# Reading an antibody interface on a bacterial toxin

Target, a toxin from Pseudomonadota: MGIGLAECAEAIREGRLLDQLESTNYPGQKIAVVEHNGYAFAVPYVENDEEIFLKTAFPSRKLTRKYLRN

Starting antibody Fv: VH: EVQLQESGPGLAKPSQTLSLTCSVTGSSDIFFSWNWIRKFPGNKLEYMGYIRIDGNTYYNPSLKSQISITRDTSKNHYYLQLNSVTTEDTATYYCARRILLIGALDVWGTGTTVTVSS VL: DIVLTQSPASLPVSLGQRATISCRASKSLLYGGISALHWYQQKPGQPPKPLIYLVSNLESGVPARFSGSGSGTDFTLNIHPVEEEDAATYYCQHYHSRRLTFGGGTKLEIK

The two are predicted to dock like this:
């Protein structure tokens, strides 16, 4: 189940932004890790241009385990 | 709950440097920028620039030779300095928080009015 | 260098009717399927209040009689039905690549 940019913005407002990561595959790209309904989502973006690569972010089991299992 | 409050001198004389403070209470985080906006008589808004908590700044090109935005992270304060002011700098000055990714100004201070006159 | 042109500059409206405020951009605001176009309400003596973000998403606590729409260069804020507390100046705002711009404002007045 995916979420849109509006839900990502809401997560940021509510302090549910878990981390900001560098992309290993795409130089200049960053990844915002957001919590939504108990799951972690990866939101790739380009910080300087603030260009959004995805309309929809999907949950990540790996990120959910890393940031939310404790 | 995040709250922003501007403070400044109220009055300034032409050619002086205008110094304003934005005091932020509540949680702060690296995924926001802290922005200055002013409203002129006649109700036009002008974006002035931002600073991020990491010190990265941006200034509106129309102001770049006059403006400086700095911060004190230990106090959670953000500062605007505007050099060589004229009567055209008379305005209500606001600080506002901008959300990463979408660019919305989601929390505003109450504003502080500065009149520049002889 | 994007210019946002709002119309009308002044909008007198009777209670219970529809107010329609236009924001037109000098260039398309569509980037990656998203337009970062936001609306604010400002009443005298108060700071601007966030109203709508990303074209059509209502801020928390904003009544359902407010709605936003549009794409590309043409965006609209609608208020229906207009109530007394809606008398205010409304601003659109765009953000892209560190550039943040406001429209010139539309003053809504109750007749």
């Amino acid at each position: 189940m995916g979420i849109g940019l509006a839900e990502c913005a809401e997560a940021i407002r509510e302090g549910r932004l878990l981390d900001q990561l560098e992309s290993t595959n795409y130089p200049g790209q960053k990844i915002a890790v957001v919590e939504h309904n108990g799951y972690a989502f990866a939101v790739p973006y380009v910080e300087n241009d603030e260009e959004i690569f995805l309309k929809t972010a999907f949950p990540s089991r790996k990120l959910t385990r890393k940031y939310l299992r404790n | 709950e995040v709250q922003l409050q501007e403070s400044g001198p109220g009055l300034a004389k032409p050619s002086q440097t205008l110094s304003l403070t934005c005091s932020v209470t509540g949680s702060s985080d690296i995924f926001f920028s802290w922005n200055w906006i002013r409203k002129f008589p006649g109700n036009k808004l002008e974006y002035m620039g931002y600073i991020r908590i990491d010190g990265n700044t941006y200034y509106n090109p129309s102001l770049k030779s006059q403006i400086s935005i700095t911060r004190d992270t230990s106090k959670n304060h953000y500062y605007l300095q505007l050099n060589s002011v004229t009567t055209e700098d008379t305005a209500t000055y606001y600080c506002a928080r901008r959300i990463l990714l979408i660019g919305a100004l989601d929390v505003w201070g109450t504003g502080t009015t500065v009149t520049v006159s002889s | 260098d994007i210019v946002l042109t709002q119309s009308p500059a002044s909008l007198p409206v009777s209670l219970g009717q529809r107010a329609t405020i236009s924001c037109r951009a000098s260039k398309s605001l569509l980037y990656g399927g998203i337009s970062a176009l936001h609306w604010y309400q400002q009443k005298p003596g108060q700071p601007p209040k966030p109203l709508i973000y990303l074209v059509s998403n209502l801020e928390s606590g904003v009544p359902a009689r407010f709605s936003g729409s549009g794409s590309g260069t043409d965006f609209t804020l609608n208020i229906h039905p207009v109530e007394e507390e809606d008398a205010a100046t409304y601003y659109c705002q765009h953000y892209h690549s560190r550039r943040l711009t406001f429209g010139g404002g539309t003053k809504l007045e109750i007749k």

The site combines a helical face (L5, A6, C8, A9, I12, R13), nearby L17, strand residues Q20, A32, Y45, I52 and L54, and an acidic turn from E47 to E51. Binder residues carry HC or LC for heavy or light chain, numbered sequentially along each; unlabelled residues are the target's. All structures and binding changes here are computed, not measured.

## The HC loops and the hydrophobic patch

Step 1 makes HC D29→N, HC L101→F and LC R98→K. HC D29 has no lasting contact, HC L101 sits against I12 and Y45, and LC R98 grazes N48. With these edits, predicted association improves, and all three carry forward. HC F101 nestles among C8, A9, I12 and L54, HC N29 meets L17, and LC K98 lies against E50 while hydrogen-bonding to the E51 backbone. The larger ring plausibly fills the patch better, though the credit is shared.

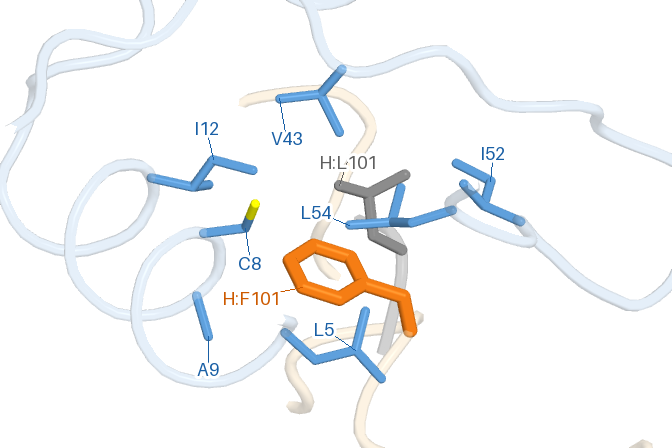
HC L101→F near C8, A9, I12 and L54, with the old side chain gray, the new one orange and target residues blue. Each close-up shows one of several predicted models, with close polar atoms joined by dashes; a bond that most other predictions lack is treated as absent in the text.

Step 2 tries HC R52→Q, HC N56→Y and HC F101→I. The old residues supply, respectively, a salt bridge to E47, a hydrogen bond to the D49 backbone and that hydrophobic packing. Engineered into the running best, these edits greatly loosen predicted binding. HC Q52 and HC Y56 only skim the turn, and HC I101 trades L54 for L5. The HC D106 salt bridge to R13 also goes. Losing charge pairs probably contributes.

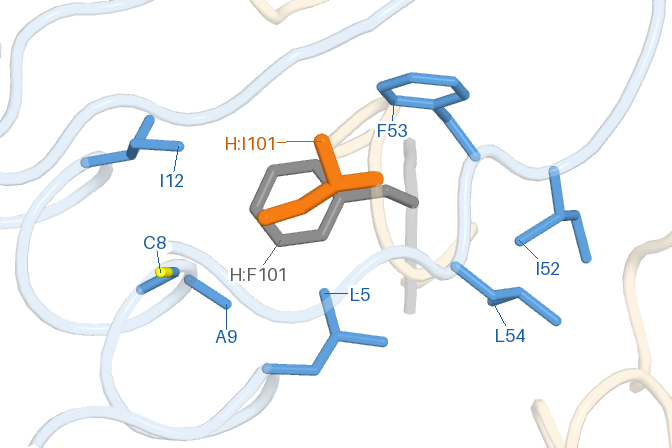
HC F101→I among L5, C8, A9, I12 and L54.

## The LC contacts and the acidic turn

Step 3 combines HC N29→D, LC Y53→A and LC N57→P. HC N29 touches L17, LC Y53 rests on A6, and LC N57 brushes A6. If you make these edits, predicted binding stays put, so none is kept. The pose shifts: both new LC residues meet R13, while HC F31 leaves I12, A32 and Y45 for L18 and D19. Gains seem to offset losses.

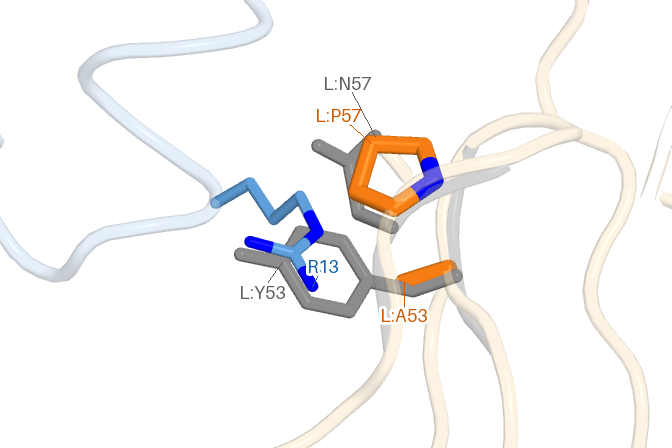
LC Y53→A and LC N57→P beside R13, with the old binder overlaid on the new pose.

Step 4 makes LC L54→F, LC Y95→F and LC S97→K. LC L54 covers L5 and A6, LC Y95 hydrogen-bonds to E51, and LC S97 grazes E50 and E51. One would expect this variant to bind more weakly than the running best. LC F54 keeps only L5, LC F95 loses its contact along with its hydroxyl, and LC K97 finds no salt bridge. Nothing appears to repay the losses.

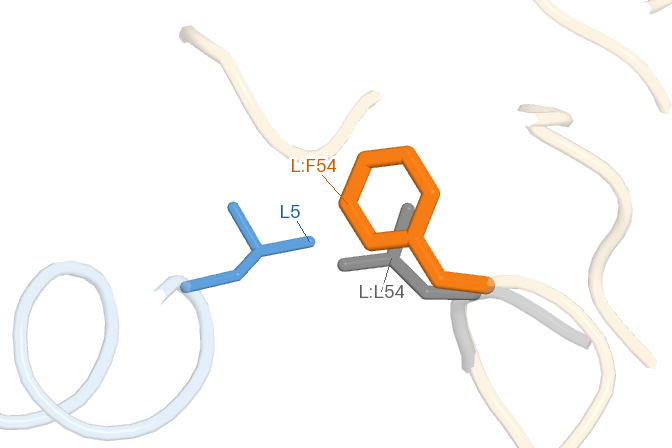
LC L54→F beside L5, with the old binder overlaid on the new pose.

For step 5, consider HC N56→Y and LC K98→R, at residues that hydrogen-bond to the backbone of D49 and E51 respectively. Predicted affinity is neither raised nor lowered, and the running best stands. HC Y56 lies against D49 and E50, and LC R98 adds a salt bridge to E50, which may be too exposed to earn much. HC N56→Y now looks an unlikely main cause of the drop in step 2.

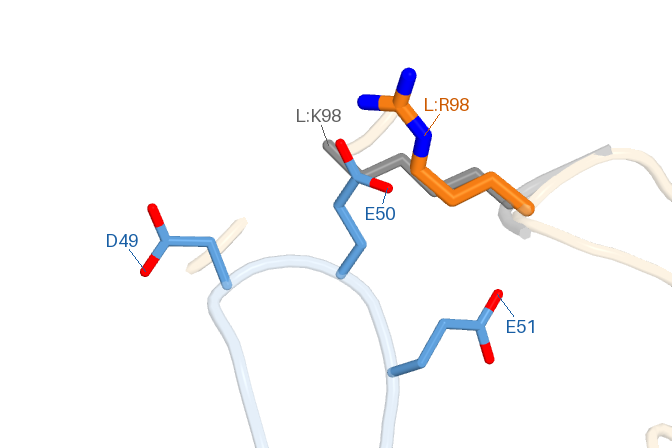
LC K98→R beside D49, E50 and E51.

Step 6 brings HC N29→D, HC R52→S and LC L54→N, at residues contacting L17, E47 and the L5/A6 pair respectively. With these edits, modelled association deteriorates sharply. No reliable pose emerges, so there are no new contacts to read. Since step 3 tolerates HC N29→D, suspicion falls on the removed charge and the polar replacement for leucine.

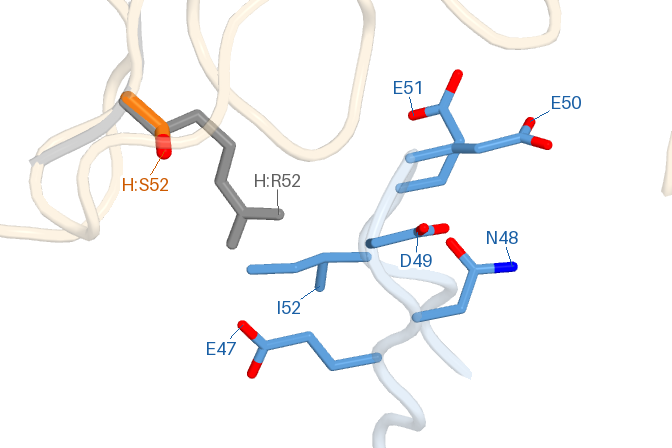
HC R52→S near E47 through I52, with the variant overlaid on the earlier pose.

Step 7 tries HC I30→V, HC Y50→N and HC R52→H. HC I30 contacts Q20 and Y45, HC Y50 brushes E50, and HC R52 pairs with E47. These edits loosen predicted binding. HC V30 swaps Y45 for L17, HC N50 holds nothing, and HC H52 only grazes E47 and E50. HC D106 again loses its salt bridge. Histidine, shorter and mostly neutral, is probably a poor substitute for arginine here.

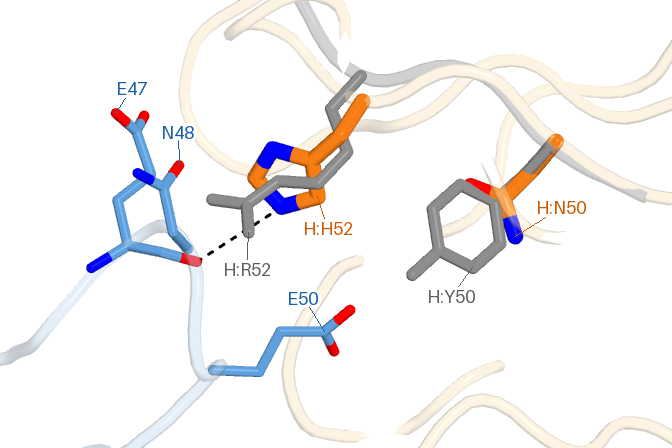
HC R52→H and HC Y50→N near E47, N48 and E50, with the old binder overlaid on the new pose.

## The helical face

Step 8 pairs HC R97→E with LC L54→I. The arginine just reaches R13, and the leucine covers L5 and A6. If you make both edits, predicted binding falls steeply, with no dependable pose. Glutamate near R13 sounds attractive, but HC R97 may support its own loop, or isoleucine's branching may fit badly. This step cannot separate the two.

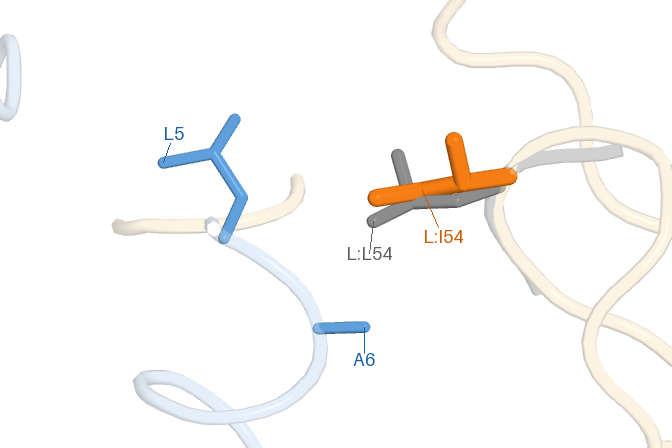
LC L54→I beside L5 and A6, with the variant overlaid on the earlier pose.

Step 9 makes HC F31→P, HC F101→L and HC I102→T. HC F31 spans I12, L17, A32, Y45 and I52, HC F101 fills the neighbouring patch, and HC I102 touches L5 and A9. One would expect this variant to bind far more weakly. Its placement is uncertain, plausibly because so much nonpolar surface disappears at once.

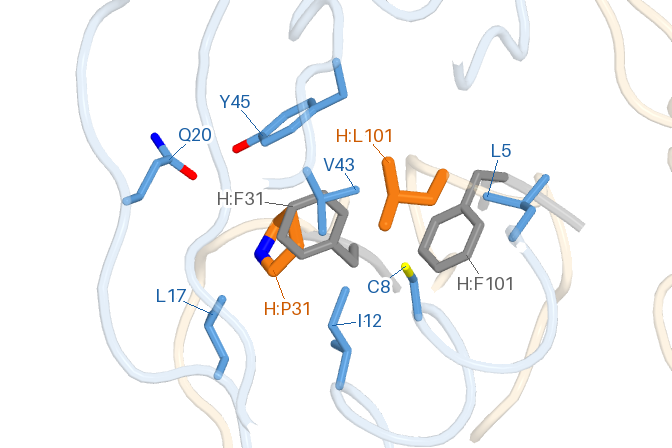
HC F101→L and HC F31→P near C8, I12, L17 and Y45.

For step 10, consider HC R97→S, LC I34→A and LC S97→G. HC R97 skims R13, LC I34 rests on L5, and LC S97 grazes E50 and E51. Predicted affinity is lowered. HC S97 makes no stable contact, LC A34 hardly reaches L5, and LC G97 only brushes E51. Uncovering L5 is one likely cost.

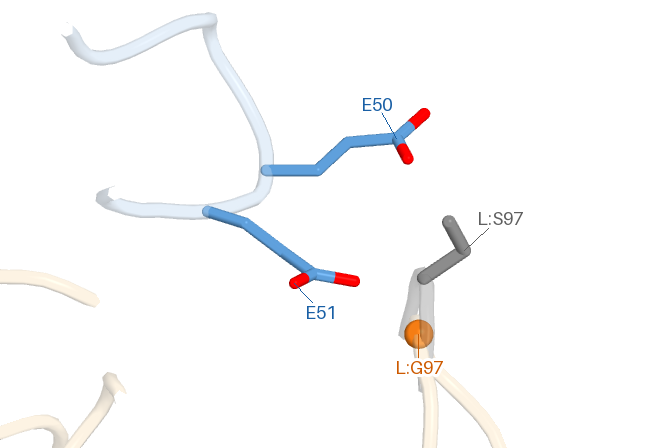
LC S97→G beside E50 and E51.

Step 11 combines HC L100→Y and LC Y53→R, whose old side chains lie on I52 and A6 respectively. With this pair, predicted association deteriorates badly, and no trustworthy pose remains. Tyrosine might crowd I52, or arginine might be repelled by R13, but there are no contacts to settle it.

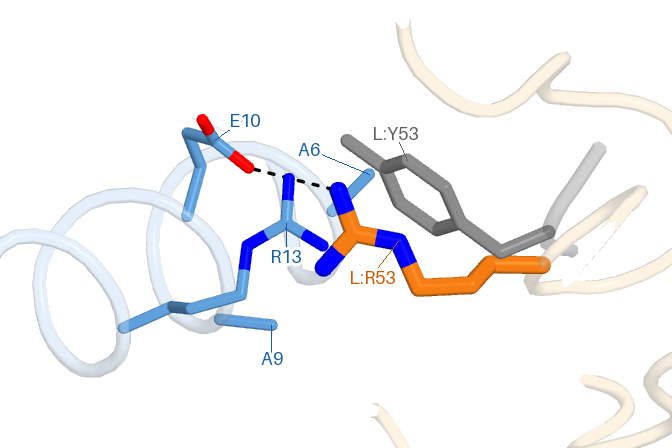
LC Y53→R near A6, A9, E10 and R13.

## CDR-H1 and the rim of the site

Step 12 tries HC I30→N and HC A104→M. The isoleucine lies against Q20 and Y45, while the alanine has no lasting contact. Engineered into the running best, the pair tightens predicted binding, and both edits stay. HC N30 hydrogen-bonds to Q20, and HC M104 leans on R13. An amide suits glutamine, and methionine can cover arginine's nonpolar stem, so either could help.

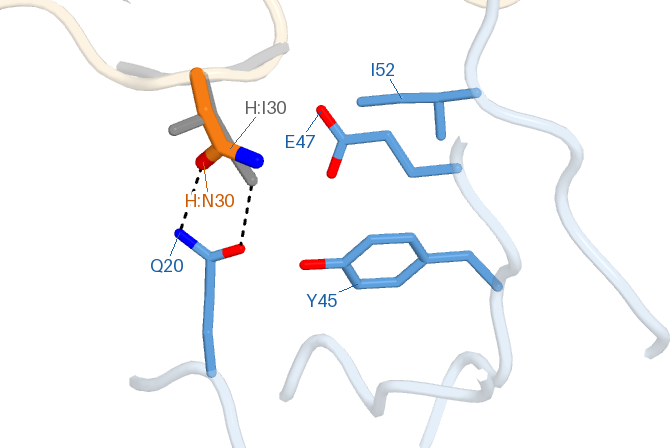
HC I30→N among Q20, Y45, E47 and I52.

Step 13 makes HC N30→I, HC F32→L and HC I102→V. HC N30 bonds to Q20, HC F32 covers I12 and R13, and HC I102 meets L5 and A9. If you make these edits, predicted binding goes down. HC I30 returns to plain packing, HC L32 loses R13, and HC V102 scarcely reaches the helix. The lost hydrogen bond and shorter reach may both matter.

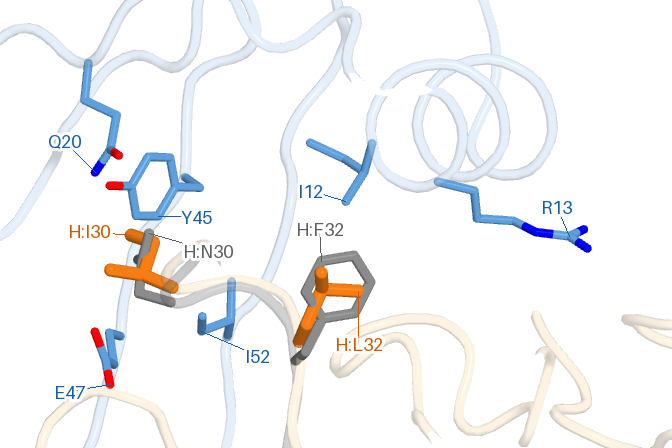
HC N30→I and HC F32→L near I12, R13, Q20 and Y45.

Step 14 brings HC Y50→F, HC R98→L and LC I34→Y. HC Y50 grazes D49 and E50, HC R98 has no stable contact in this design, and LC I34 rests on L5. One would expect this variant to bind more tightly, and it becomes the running best. LC Y34 still covers L5, while neither new HC residue holds the target. Elsewhere, HC N30 adds a hydrogen bond to E47, HC F101 reaches I52, and LC Y31 replaces LC Y95 in bonding to E51. The edited residues' own contacts don't explain the gain, which may be indirect.

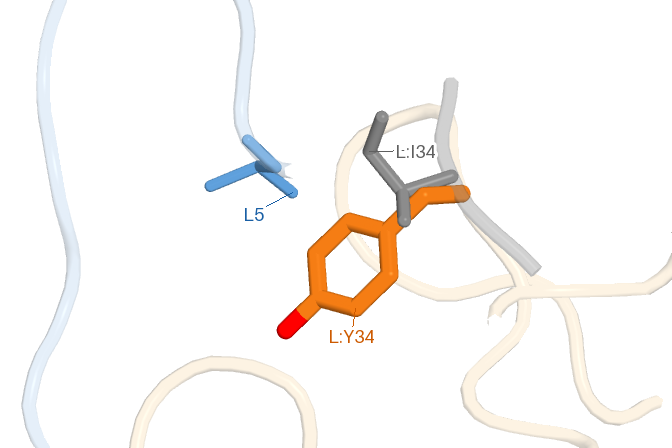
LC I34→Y beside L5.

For step 15, consider HC N30→I and HC F101→L. The asparagine bonds to Q20 and E47, and the ring contacts C8, A9, I12, I52 and L54. Predicted affinity is greatly lowered. HC I30 only skims its neighbours, and HC L101 loses A9 and L54. Both reverse earlier edits, which supports their value as a pair without ranking them.

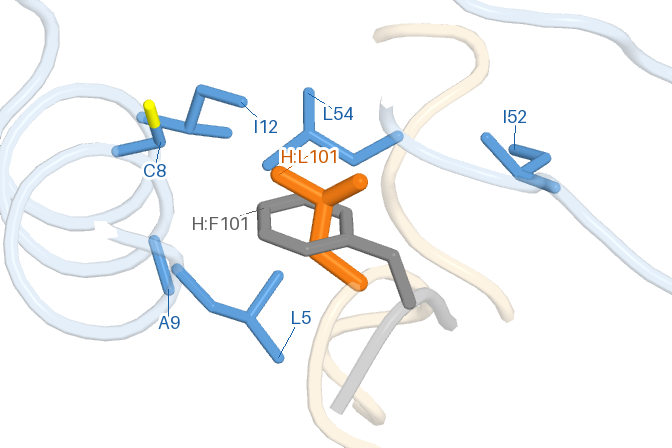
HC F101→L among C8, A9, I12, I52 and L54.

## What this target wants

The best design overall comes from step 14, combines the edits of steps 1, 12 and 14, and is predicted to bind far better than the start.

Its sequence: VH: EVQLQESGPGLAKPSQTLSLTCSVTGSSNNFFSWNWIRKFPGNKLEYMGFIRIDGNTYYNPSLKSQISITRDTSKNHYYLQLNSVTTEDTATYYCARLILFIGMLDVWGTGTTVTVSS VL: DIVLTQSPASLPVSLGQRATISCRASKSLLYGGYSALHWYQQKPGQPPKPLIYLVSNLESGVPARFSGSGSGTDFTLNIHPVEEEDAATYYCQHYHSKRLTFGGGTKLEIK

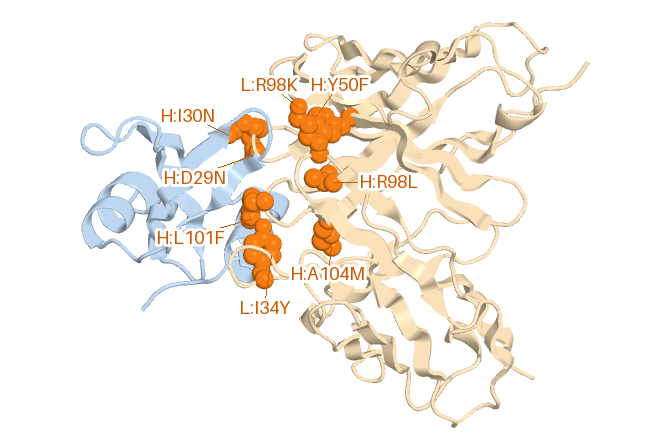
The whole final complex, with the target pale blue, the binder pale orange and side chains that differ from the start as orange spheres.

The predictions favor an aromatic centre, with phenylalanines at HC 31, 32 and 101 gathered around I12. Around it, they favor leucine at HC 100 against I52, isoleucine at HC 102 against A9, and LC Y34 and LC L54 over L5 and A6.

At the polar edges, they favor HC R52 paired with E47, HC N30 bonding to Q20 and E47, and the acidic HC D106 and LC E59 facing R13. Either lysine or arginine appears acceptable at LC 98.

Because edits always come in groups, the cautions are inferences. The predictions argue against shrinking the central rings, removing the charge at HC 52, or replacing LC L54 or HC R97, even though the latter sits near the like-charged R13.